# Tuning a nanobody against a Streptomyces barstar-domain protein

The target was a barstar (barnase inhibitor) domain-containing protein from Streptomyces.

Target sequence: MQTSTHSIRPLSASETVPASAKEILGTRCRTNIDLYAEWASVLGFPAWFGHNWTAFEDCLRTLADGSGPVTIVLRNAALLLEDEGPRELGVFLDILESNAFGLLLLDDSACDLGRLARRVTAAGFSLSALAEG

Starting nanobody, numbered sequentially along the chain: QVQLQESGGGLVQAGGSLRLSCAASGSDSSPDKSGWYRQAPGKLRELVAAIYRLGYEIYADSVKGRFTISRDNAKNTVYLQMNSLKAEDTAVYYCNARISVKGLIYDYWGQGTQVTVSS

Folding the sequences together gives this model.
């Protein structure tokens, strides 16, 4: 029984990336428009995908309903929506949590992950709630 | 058992307004997401507006500036204020609530309310 596949958290030092995880590049997710394109490409969103948050929510819901929750590895995670304000990050996080998507956060620098953690807090999310697995 | 009941639909002329309500019963927990979806004949159901636990709101591009989602936690009710209605807004509108219990996600749906916009 897998009880930790639906959390948004850093990958711990003792963990390896699951072979089944889908990889998304934070370098391609600095804005919401870039994020829509990267996620659509990696997860295979349908041609009607409108490149906005409501379409993004609809596509993730469809994937979760069809194949169950998906675990995603976000590399260069500190760059996630870095060129957007905290509202965009908050909306993104809410969409993932409400659809039970797991997100494993990877970055080469602990300092850079610390910056992301502060942005998560500024968006109104608790790190402990996001760290649960 | 959570139950959702929509109200406020009906027939309205283009340019008019309607306010949809969705009253929830049977739950002590606030939803992670409350949303309004719509489905016109022959079309896929689409998310029109959602409001999340911390108050973030999203809107479909076709309704931005015209529709406003809001909630009253004391009444366990979510609203969709629809202004400047167009014929293209004609659809059955469904209320949705997503609630987490012990790490599991549960979706609840209303039975739908018809909105018809005439020229």

Every structure and outcome here came from computational prediction, and nothing was measured in a lab.

## 1. K33H/L54Y

The binder's Lys33, in the CDR1 loop, formed a salt bridge with target Glu57, while Leu54 in CDR2 rested against target Gly124 and Phe125. With histidine and tyrosine in their places, the mutant was predicted to bind far worse, and the starting design stayed as the baseline.

No reliable complex emerged. A shorter, mostly neutral histidine probably could not keep the salt bridge, though the bulkier tyrosine may also have contributed.

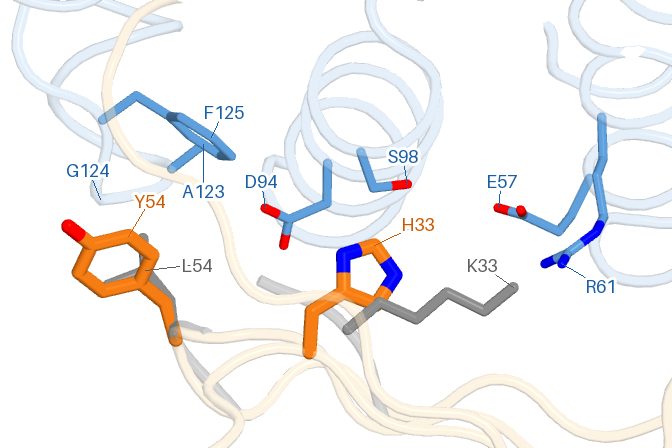
K33H/L54Y laid onto the starting pose, with old side chains in gray, new ones in orange and target residues, including Glu57, Gly124 and Phe125, in blue. These views use one predicted model apiece and draw its polar contacts as dashes; the text counts only contacts that most of the models share.

## 2. Y56N/I58L

In CDR2, Tyr56 lay against target Arg87, Gly90 and Val91 and hydrogen-bonded to the Ala123 backbone. The binder's Ile58 touched target Trp53, Thr54 and Val91. Together, the mutations were expected to enhance affinity, and both entered the baseline.

Asn56 traded the ring's contacts for a hydrogen bond to target Asp94. Leu58 kept Trp53 and Thr54 but lost Val91, and binder Asp61 let go of target Asn52. The new bond may have helped, but amid these losses the contacts did not readily explain the gain.

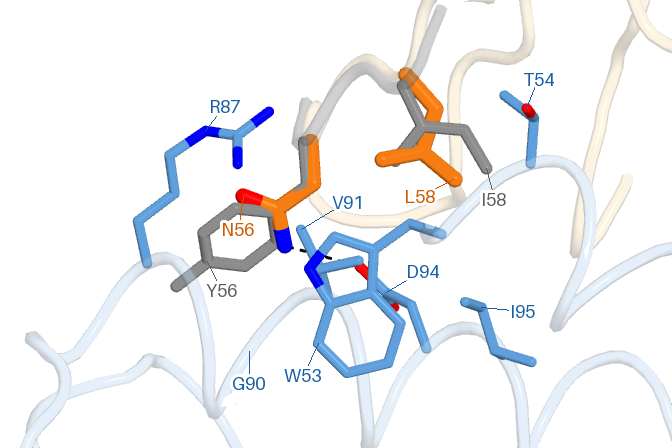
Y56N/I58L beside target Trp53, Thr54, Arg87, Val91 and Asp94.

## 3. R53K/L54I/G103T

Arg53 in CDR2 paired with target Glu97, Leu54 met target Gly124 and Phe125, and Gly103 in CDR3 only grazed target His6 and Ala100. Changing all three was expected to hurt badly, so none was kept.

The binder could not be placed with confidence. Lysine's shorter reach or the branching of isoleucine and threonine near the backbone might have disturbed the loops, but their effects could not be separated.

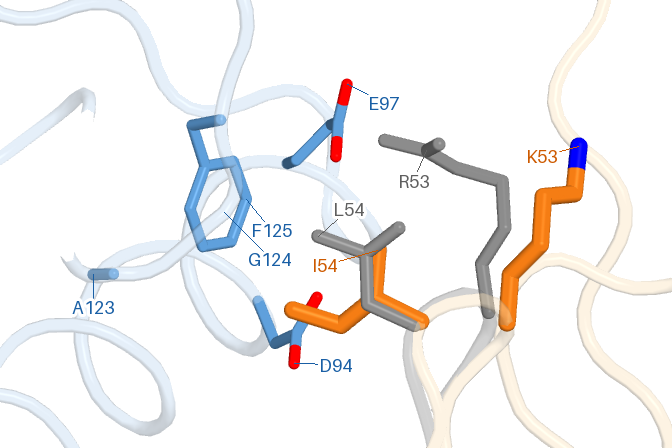
R53K and L54I overlaid on the baseline pose, near target Glu97, Gly124 and Phe125.

## 4. K33V/L104R/I105L

This mutant replaced Lys33, the partner of target Glu57, and two CDR3 residues: Leu104, which had no lasting target contact, and Ile105, which leaned on target Asn99 and Ala100. Predicted binding was much worse, and the baseline held.

The modelled arrangement was too uncertain to read. Valine cannot form a salt bridge, which made K33V a plausible cause without clearing the other mutations.

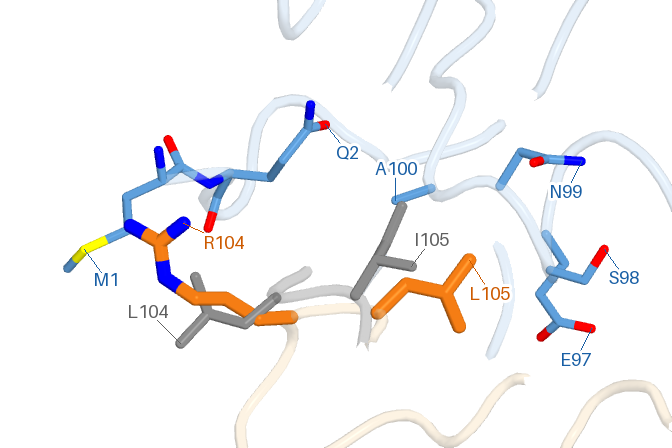
L104R and I105L superimposed on the baseline pose, with target Glu97, Ser98, Asn99 and Ala100.

## 5. Y52V/L58R/K102M

Tyr52 in CDR2 spread across target Asp94, Ile95 and Ser98, and Leu58 sat against target Trp53 and Thr54. Lys102 in CDR3 had no consistent partner. The combination was expected to reduce affinity sharply and was dropped.

It gave no dependable structure. Valine probably left a gap where the ring had been, and arginine may have put a charge on a largely nonpolar patch.

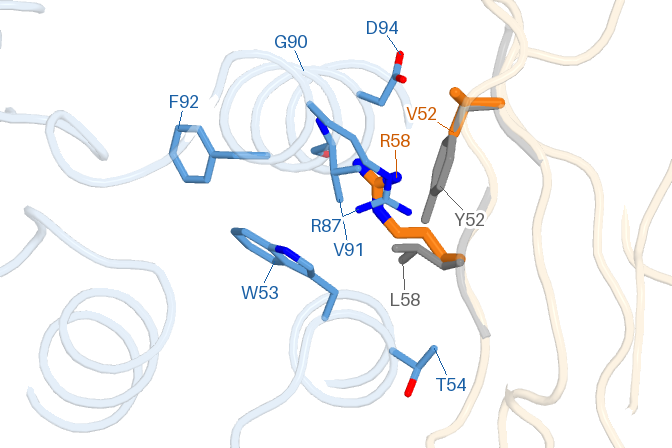
Y52V and L58R laid onto the baseline pose, near target Trp53, Thr54, Val91 and Asp94.

## 6. Y52L

Here only Tyr52 changed, putting leucine in place of the ring that covered target Asp94, Ile95 and Ser98. The mutant was predicted to bind far worse and was discarded.

Although the pose was uncertain, the loss could be traced to this position. Hydrophobicity alone was apparently insufficient, and tyrosine's flat face, length or hydroxyl likely mattered.

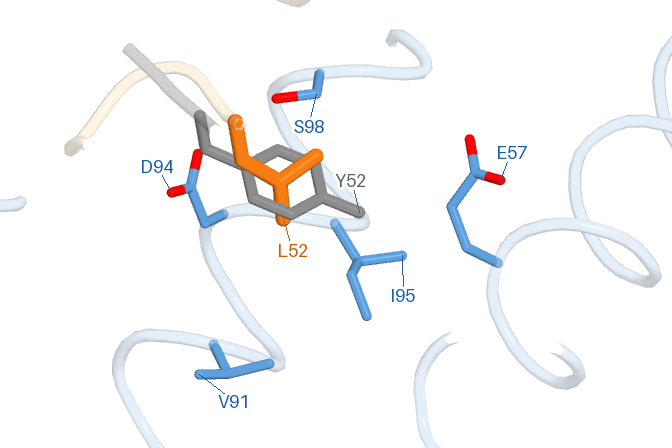
Y52L among target Glu57, Asp94, Ile95 and Ser98.

## 7. L58E

Glutamate replaced Leu58, the CDR2 residue lying against target Trp53 and Thr54. A large drop in affinity was expected, so leucine stayed.

There was no trustworthy complex to inspect. Pulling a carboxylate out of water to sit beside tryptophan is costly, and nearby target Glu57 may have added repulsion.

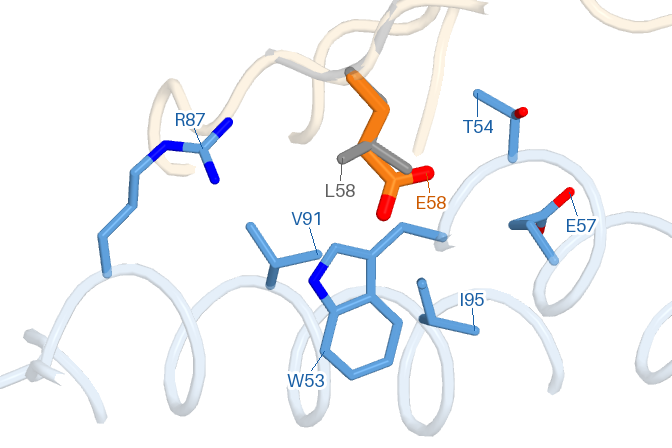
L58E overlaid on the baseline pose, with target Trp53, Thr54, Glu57 and Val91.

## 8. K33W/Y52N/L104A

These mutations spanned all three binder loops. Lys33 paired with target Glu57, Tyr52 covered target Asp94, Ile95 and Ser98, and Leu104 made no regular contact. The mutant was predicted to bind much worse, leaving the baseline unchanged.

Its placement was unresolved. Losing both the positive charge and the tyrosine ring probably undermined the center of the interface.

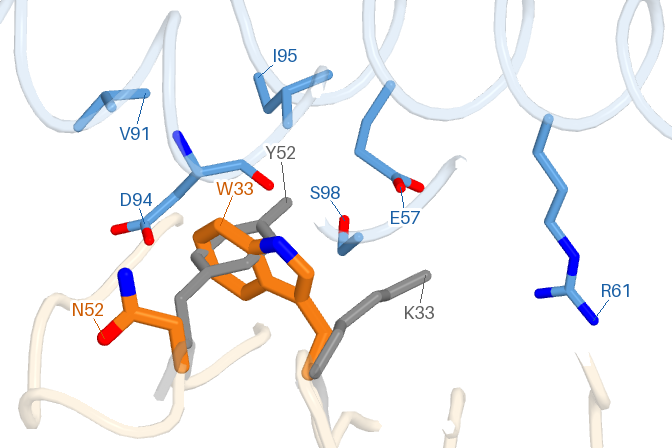
K33W and Y52N set onto the baseline pose, near target Glu57, Arg61, Asp94 and Ile95.

## 9. L54R

Leu54, the CDR2 residue touching target Gly124 and Phe125, became arginine. This mutant was predicted to bind better and became the baseline.

Arg54 formed salt bridges with target Asp94 and Glu97, hydrogen-bonded to the Gly124 backbone and still lay against Phe125. Elsewhere, binder Arg98 gained a hydrogen bond to target Ser98, and binder Trp109 lost contact with target Arg61. Arginine likely suited the site because its hydrocarbon stem preserved packing while its charged tip reached acids that leucine could not engage.

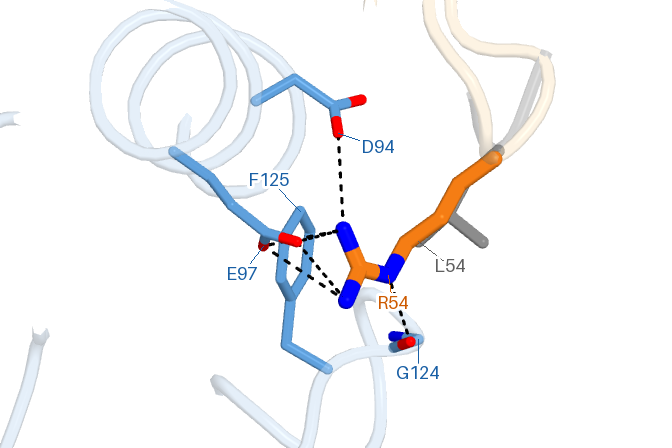
L54R with target Asp94, Glu97, Gly124 and Phe125.

## 10. Y52S/R98K/I105N

Tyr52 now hydrogen-bonded to target Glu57 besides covering Asp94, Ile95 and Ser98. In CDR3, Arg98 formed a salt bridge with that same glutamate and hydrogen bonds with target Ser98 and Asn99, while Ile105 touched target Ala100. The mutations were expected to hurt severely and were not kept.

No convincing pose was found. Loss of the ring was a likely factor, and lysine may have been unable to reproduce arginine's hydrogen bonds.

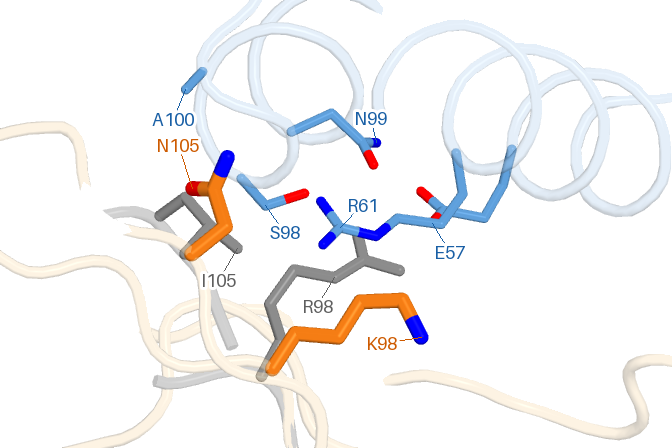
R98K and I105N superimposed on the baseline pose, near target Glu57, Ser98, Asn99 and Ala100.

## 11. R54Y/E57D

In CDR2, Arg54 bridged target Asp94 and Glu97, and the binder's own Glu57 hydrogen-bonded through its backbone to target Arg87. Substituting tyrosine and aspartate was expected to reduce affinity greatly, and the baseline stood.

The complex was poorly defined. Since aspartate could in principle keep a backbone bond, losing Arg54's salt bridges seemed the likelier cause.

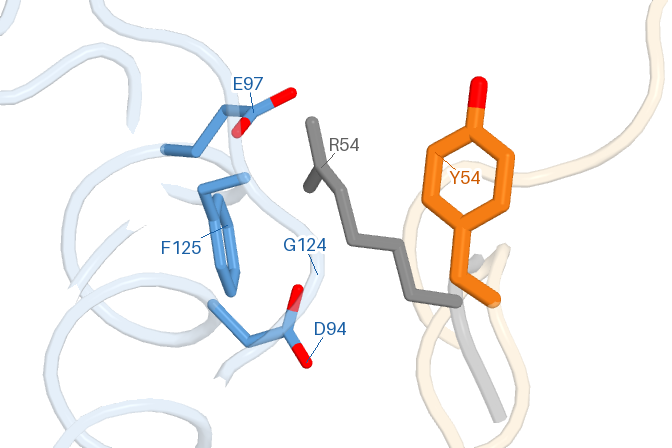
R54Y laid onto the baseline pose, beside target Asp94, Glu97, Gly124 and Phe125.

## 12. N56Y/I105P/Y106L

Asn56 in CDR2, hydrogen-bonded to target Asp94, returned to tyrosine. In CDR3, proline replaced Ile105, which touched target Ala100, and leucine replaced Tyr106, which had no stable contact. The set was expected to help, and all three were carried forward.

Tyr56 settled against target Arg87, Gly90, Val91 and Ala123 and regained its bond to the Ala123 backbone. Pro105 met target Asn99 and Ala100, with a backbone hydrogen bond to Arg61, which Leu106 only brushed. Binder Arg54 also picked up packing against target Gly124. Broader contact and a stiffer CDR3 may both have contributed, but no mutation could be credited alone.

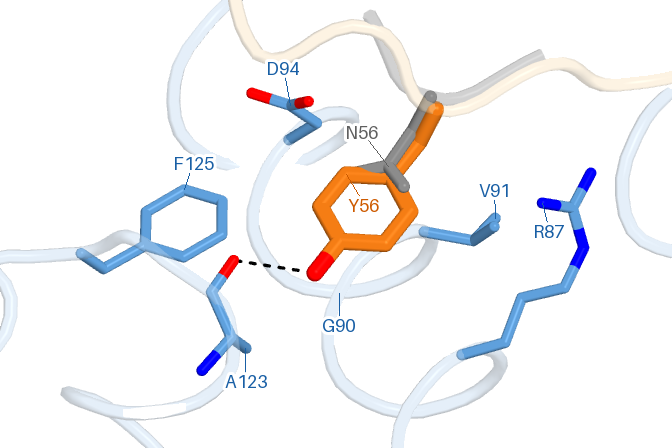
N56Y among target Arg87, Gly90, Val91, Asp94 and Ala123.

## 13. R98Y

Tyrosine replaced Arg98 in CDR3, which paired with target Glu57, hydrogen-bonded to Ser98 and Asn99, and sat against the target's like-charged Arg61. The prediction was for far worse binding, so arginine remained.

The new contacts could not be determined. Any relief from repulsion by Arg61 was probably outweighed by the lost polar network or by a poor fit of the rigid ring.

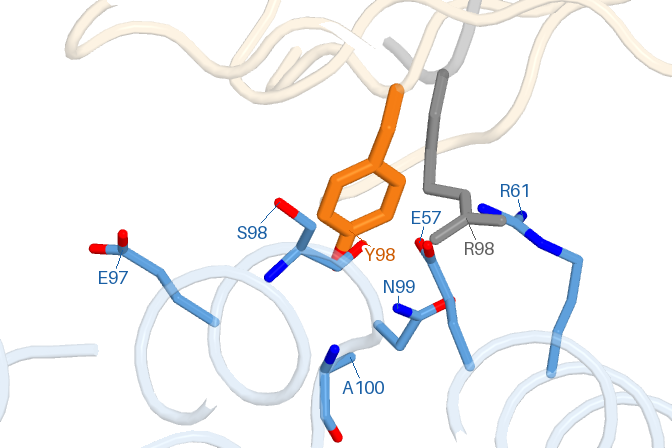
R98Y near target Glu57, Arg61, Ser98 and Asn99.

## 14. R54D/Y56F

This CDR2 mutant reversed the charge of Arg54, partner to target Asp94 and Glu97, and removed the hydroxyl from Tyr56, which bonded to the backbone of target Ala123. It was predicted to bind much worse and was set aside.

No clear binding mode remained. Aspartate was likely repelled by the target's acids, while the cost of losing the hydroxyl alone stayed unknown.

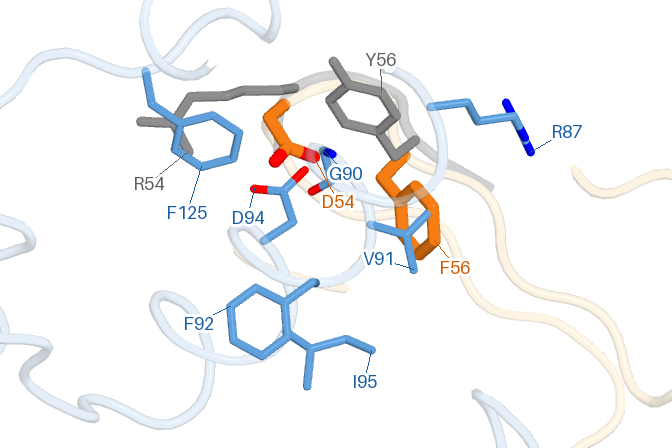
R54D/Y56F overlaid on the baseline pose, with target Arg87, Gly90, Val91, Asp94 and Phe125.

## 15. L58I

Leu58, in contact with target Trp53 and Thr54, went back to the original isoleucine. The change was expected to enhance affinity and joined the baseline.

Ile58 kept those partners and reached target Val91 again. Binder Tyr56 shifted its packing from target Ala123 to Phe125, and Arg54 no longer pressed on target Gly124. Isoleucine's branching apparently fitted this patch better, suggesting that leucine had not driven the gain in mutant 2, though the surrounding sequence differed then.

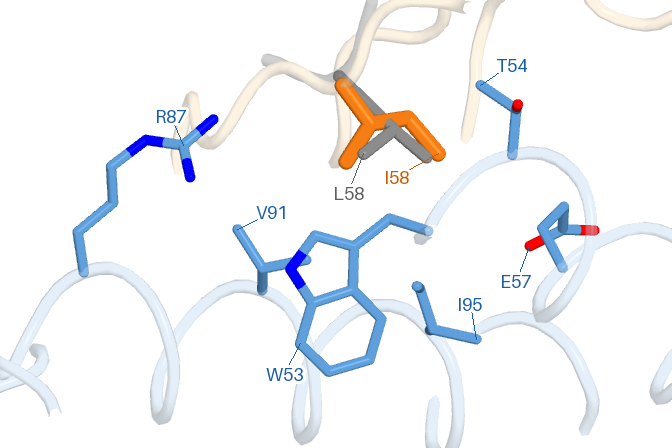
L58I beside target Trp53, Thr54 and Val91.

## 16. G103S

Gly103 in CDR3, which skimmed target His6 and Ala100, became serine. Predicted binding was about the same, and the baseline kept glycine.

Ser103 made only glancing contact with His6. This edge of the interface seemed to have room for a small side chain but little to offer it.

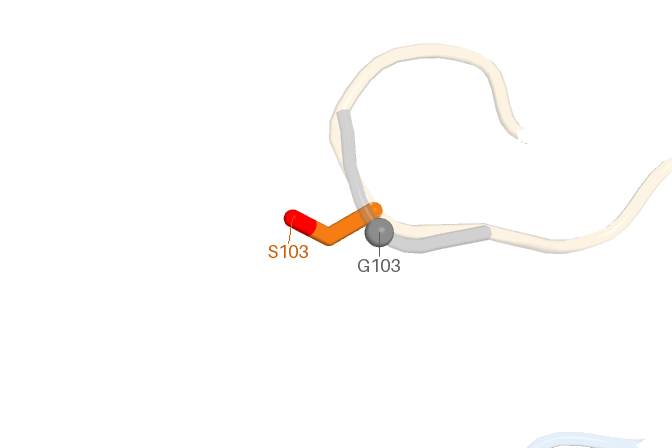
G103S, with no target residue close enough to be drawn.

## 17. Y52S

Serine replaced Tyr52, this time on its own. The tyrosine had hydrogen-bonded to target Glu57 and covered Asp94, Ile95 and Ser98. Its removal was expected to hurt greatly, and the mutant was dropped.

Ser52 touched and hydrogen-bonded to Asp94 but reached none of the others. Binder Asp32, Arg54 and Tyr56 also lost contacts, while Tyr37 and Arg98 gained hydrogen bonds. The new bonds apparently could not replace the ring's broad footprint.

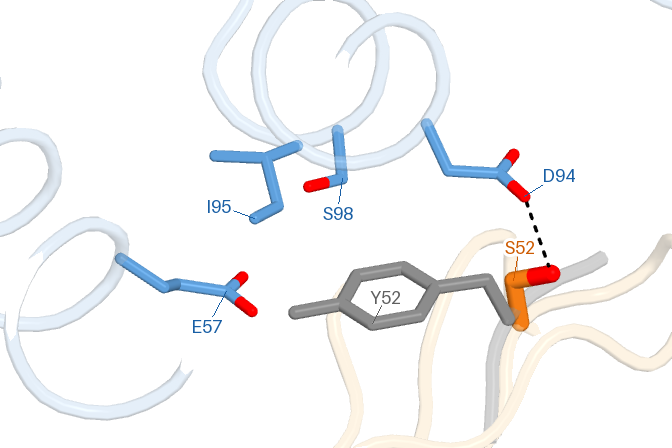
Y52S with target Glu57, Asp94, Ile95 and Ser98.

## 18. E57A

The binder's Glu57 in CDR2, whose backbone hydrogen-bonded to target Arg87, was trimmed to alanine. Affinity was expected to be essentially unchanged, so the baseline retained glutamate.

Ala57 made the same bond, although neighboring Tyr56 lost contact with target Phe125. The side chain probably mattered little because the interaction ran through the main chain.

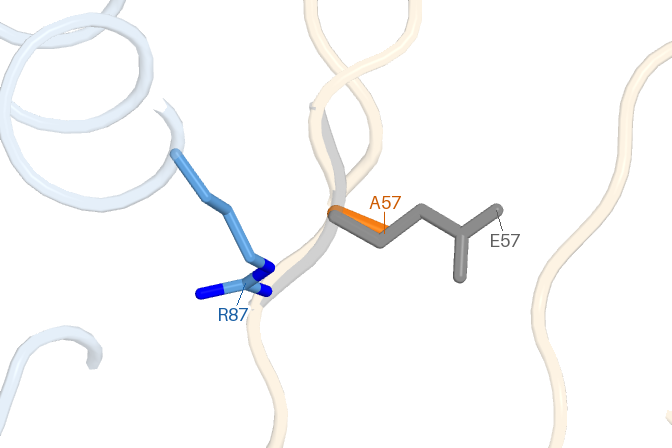
E57A next to target Arg87.

## The final design

The best design was mutant 15: QVQLQESGGGLVQAGGSLRLSCAASGSDSSPDKSGWYRQAPGKLRELVAAIYRRGYEIYADSVKGRFTISRDNAKNTVYLQMNSLKAEDTAVYYCNARISVKGLPLDYWGQGTQVTVSS

It was predicted to bind far better than the start, with a confidently modelled interface. Because positions 56 and 58 had returned to their original residues, the net change was L54R/I105P/Y106L.

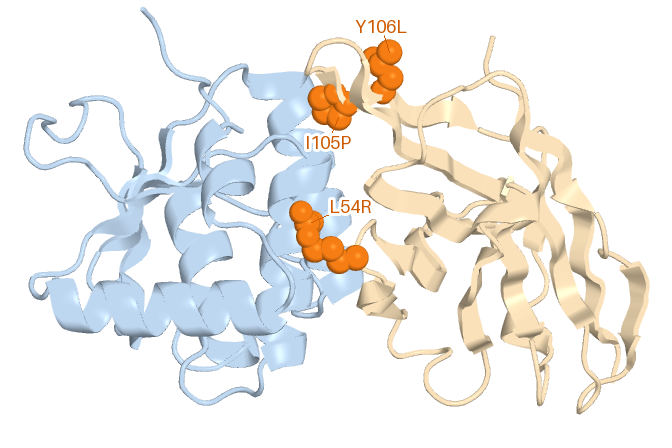
The final complex, with the target in pale blue, the binder in pale orange and the L54R/I105P/Y106L side chains as orange spheres.

## What this target wants from a binder

The predictions favored long, positively charged side chains facing the acids on the target's helices. Binder Lys33 and Arg98 paired with target Glu57, while Arg54 engaged target Asp94 and Glu97 and lay against Phe125. Single mutations supported both arginines, whereas Lys33 was only ever changed alongside other residues.

Around those charges, the predictions favored close packing: tyrosine at binder position 52 over target Asp94, Ile95 and Ser98, and isoleucine at 58 against target Trp53, Thr54 and Val91. Tyr56, near target Gly90 and Val91, and Pro105, near target Asn99 and Ala100, extended the interface, though their support came from a combined mutant. Binder positions 57 and 103 tolerated the small residues tried there.

The clearest things to avoid, by these predictions, were a smaller, nonaromatic residue at 52, an acid at 58 and tyrosine in place of Arg98. Every mutant that removed the positive charge of Lys33 or Arg54 was also predicted to bind far worse.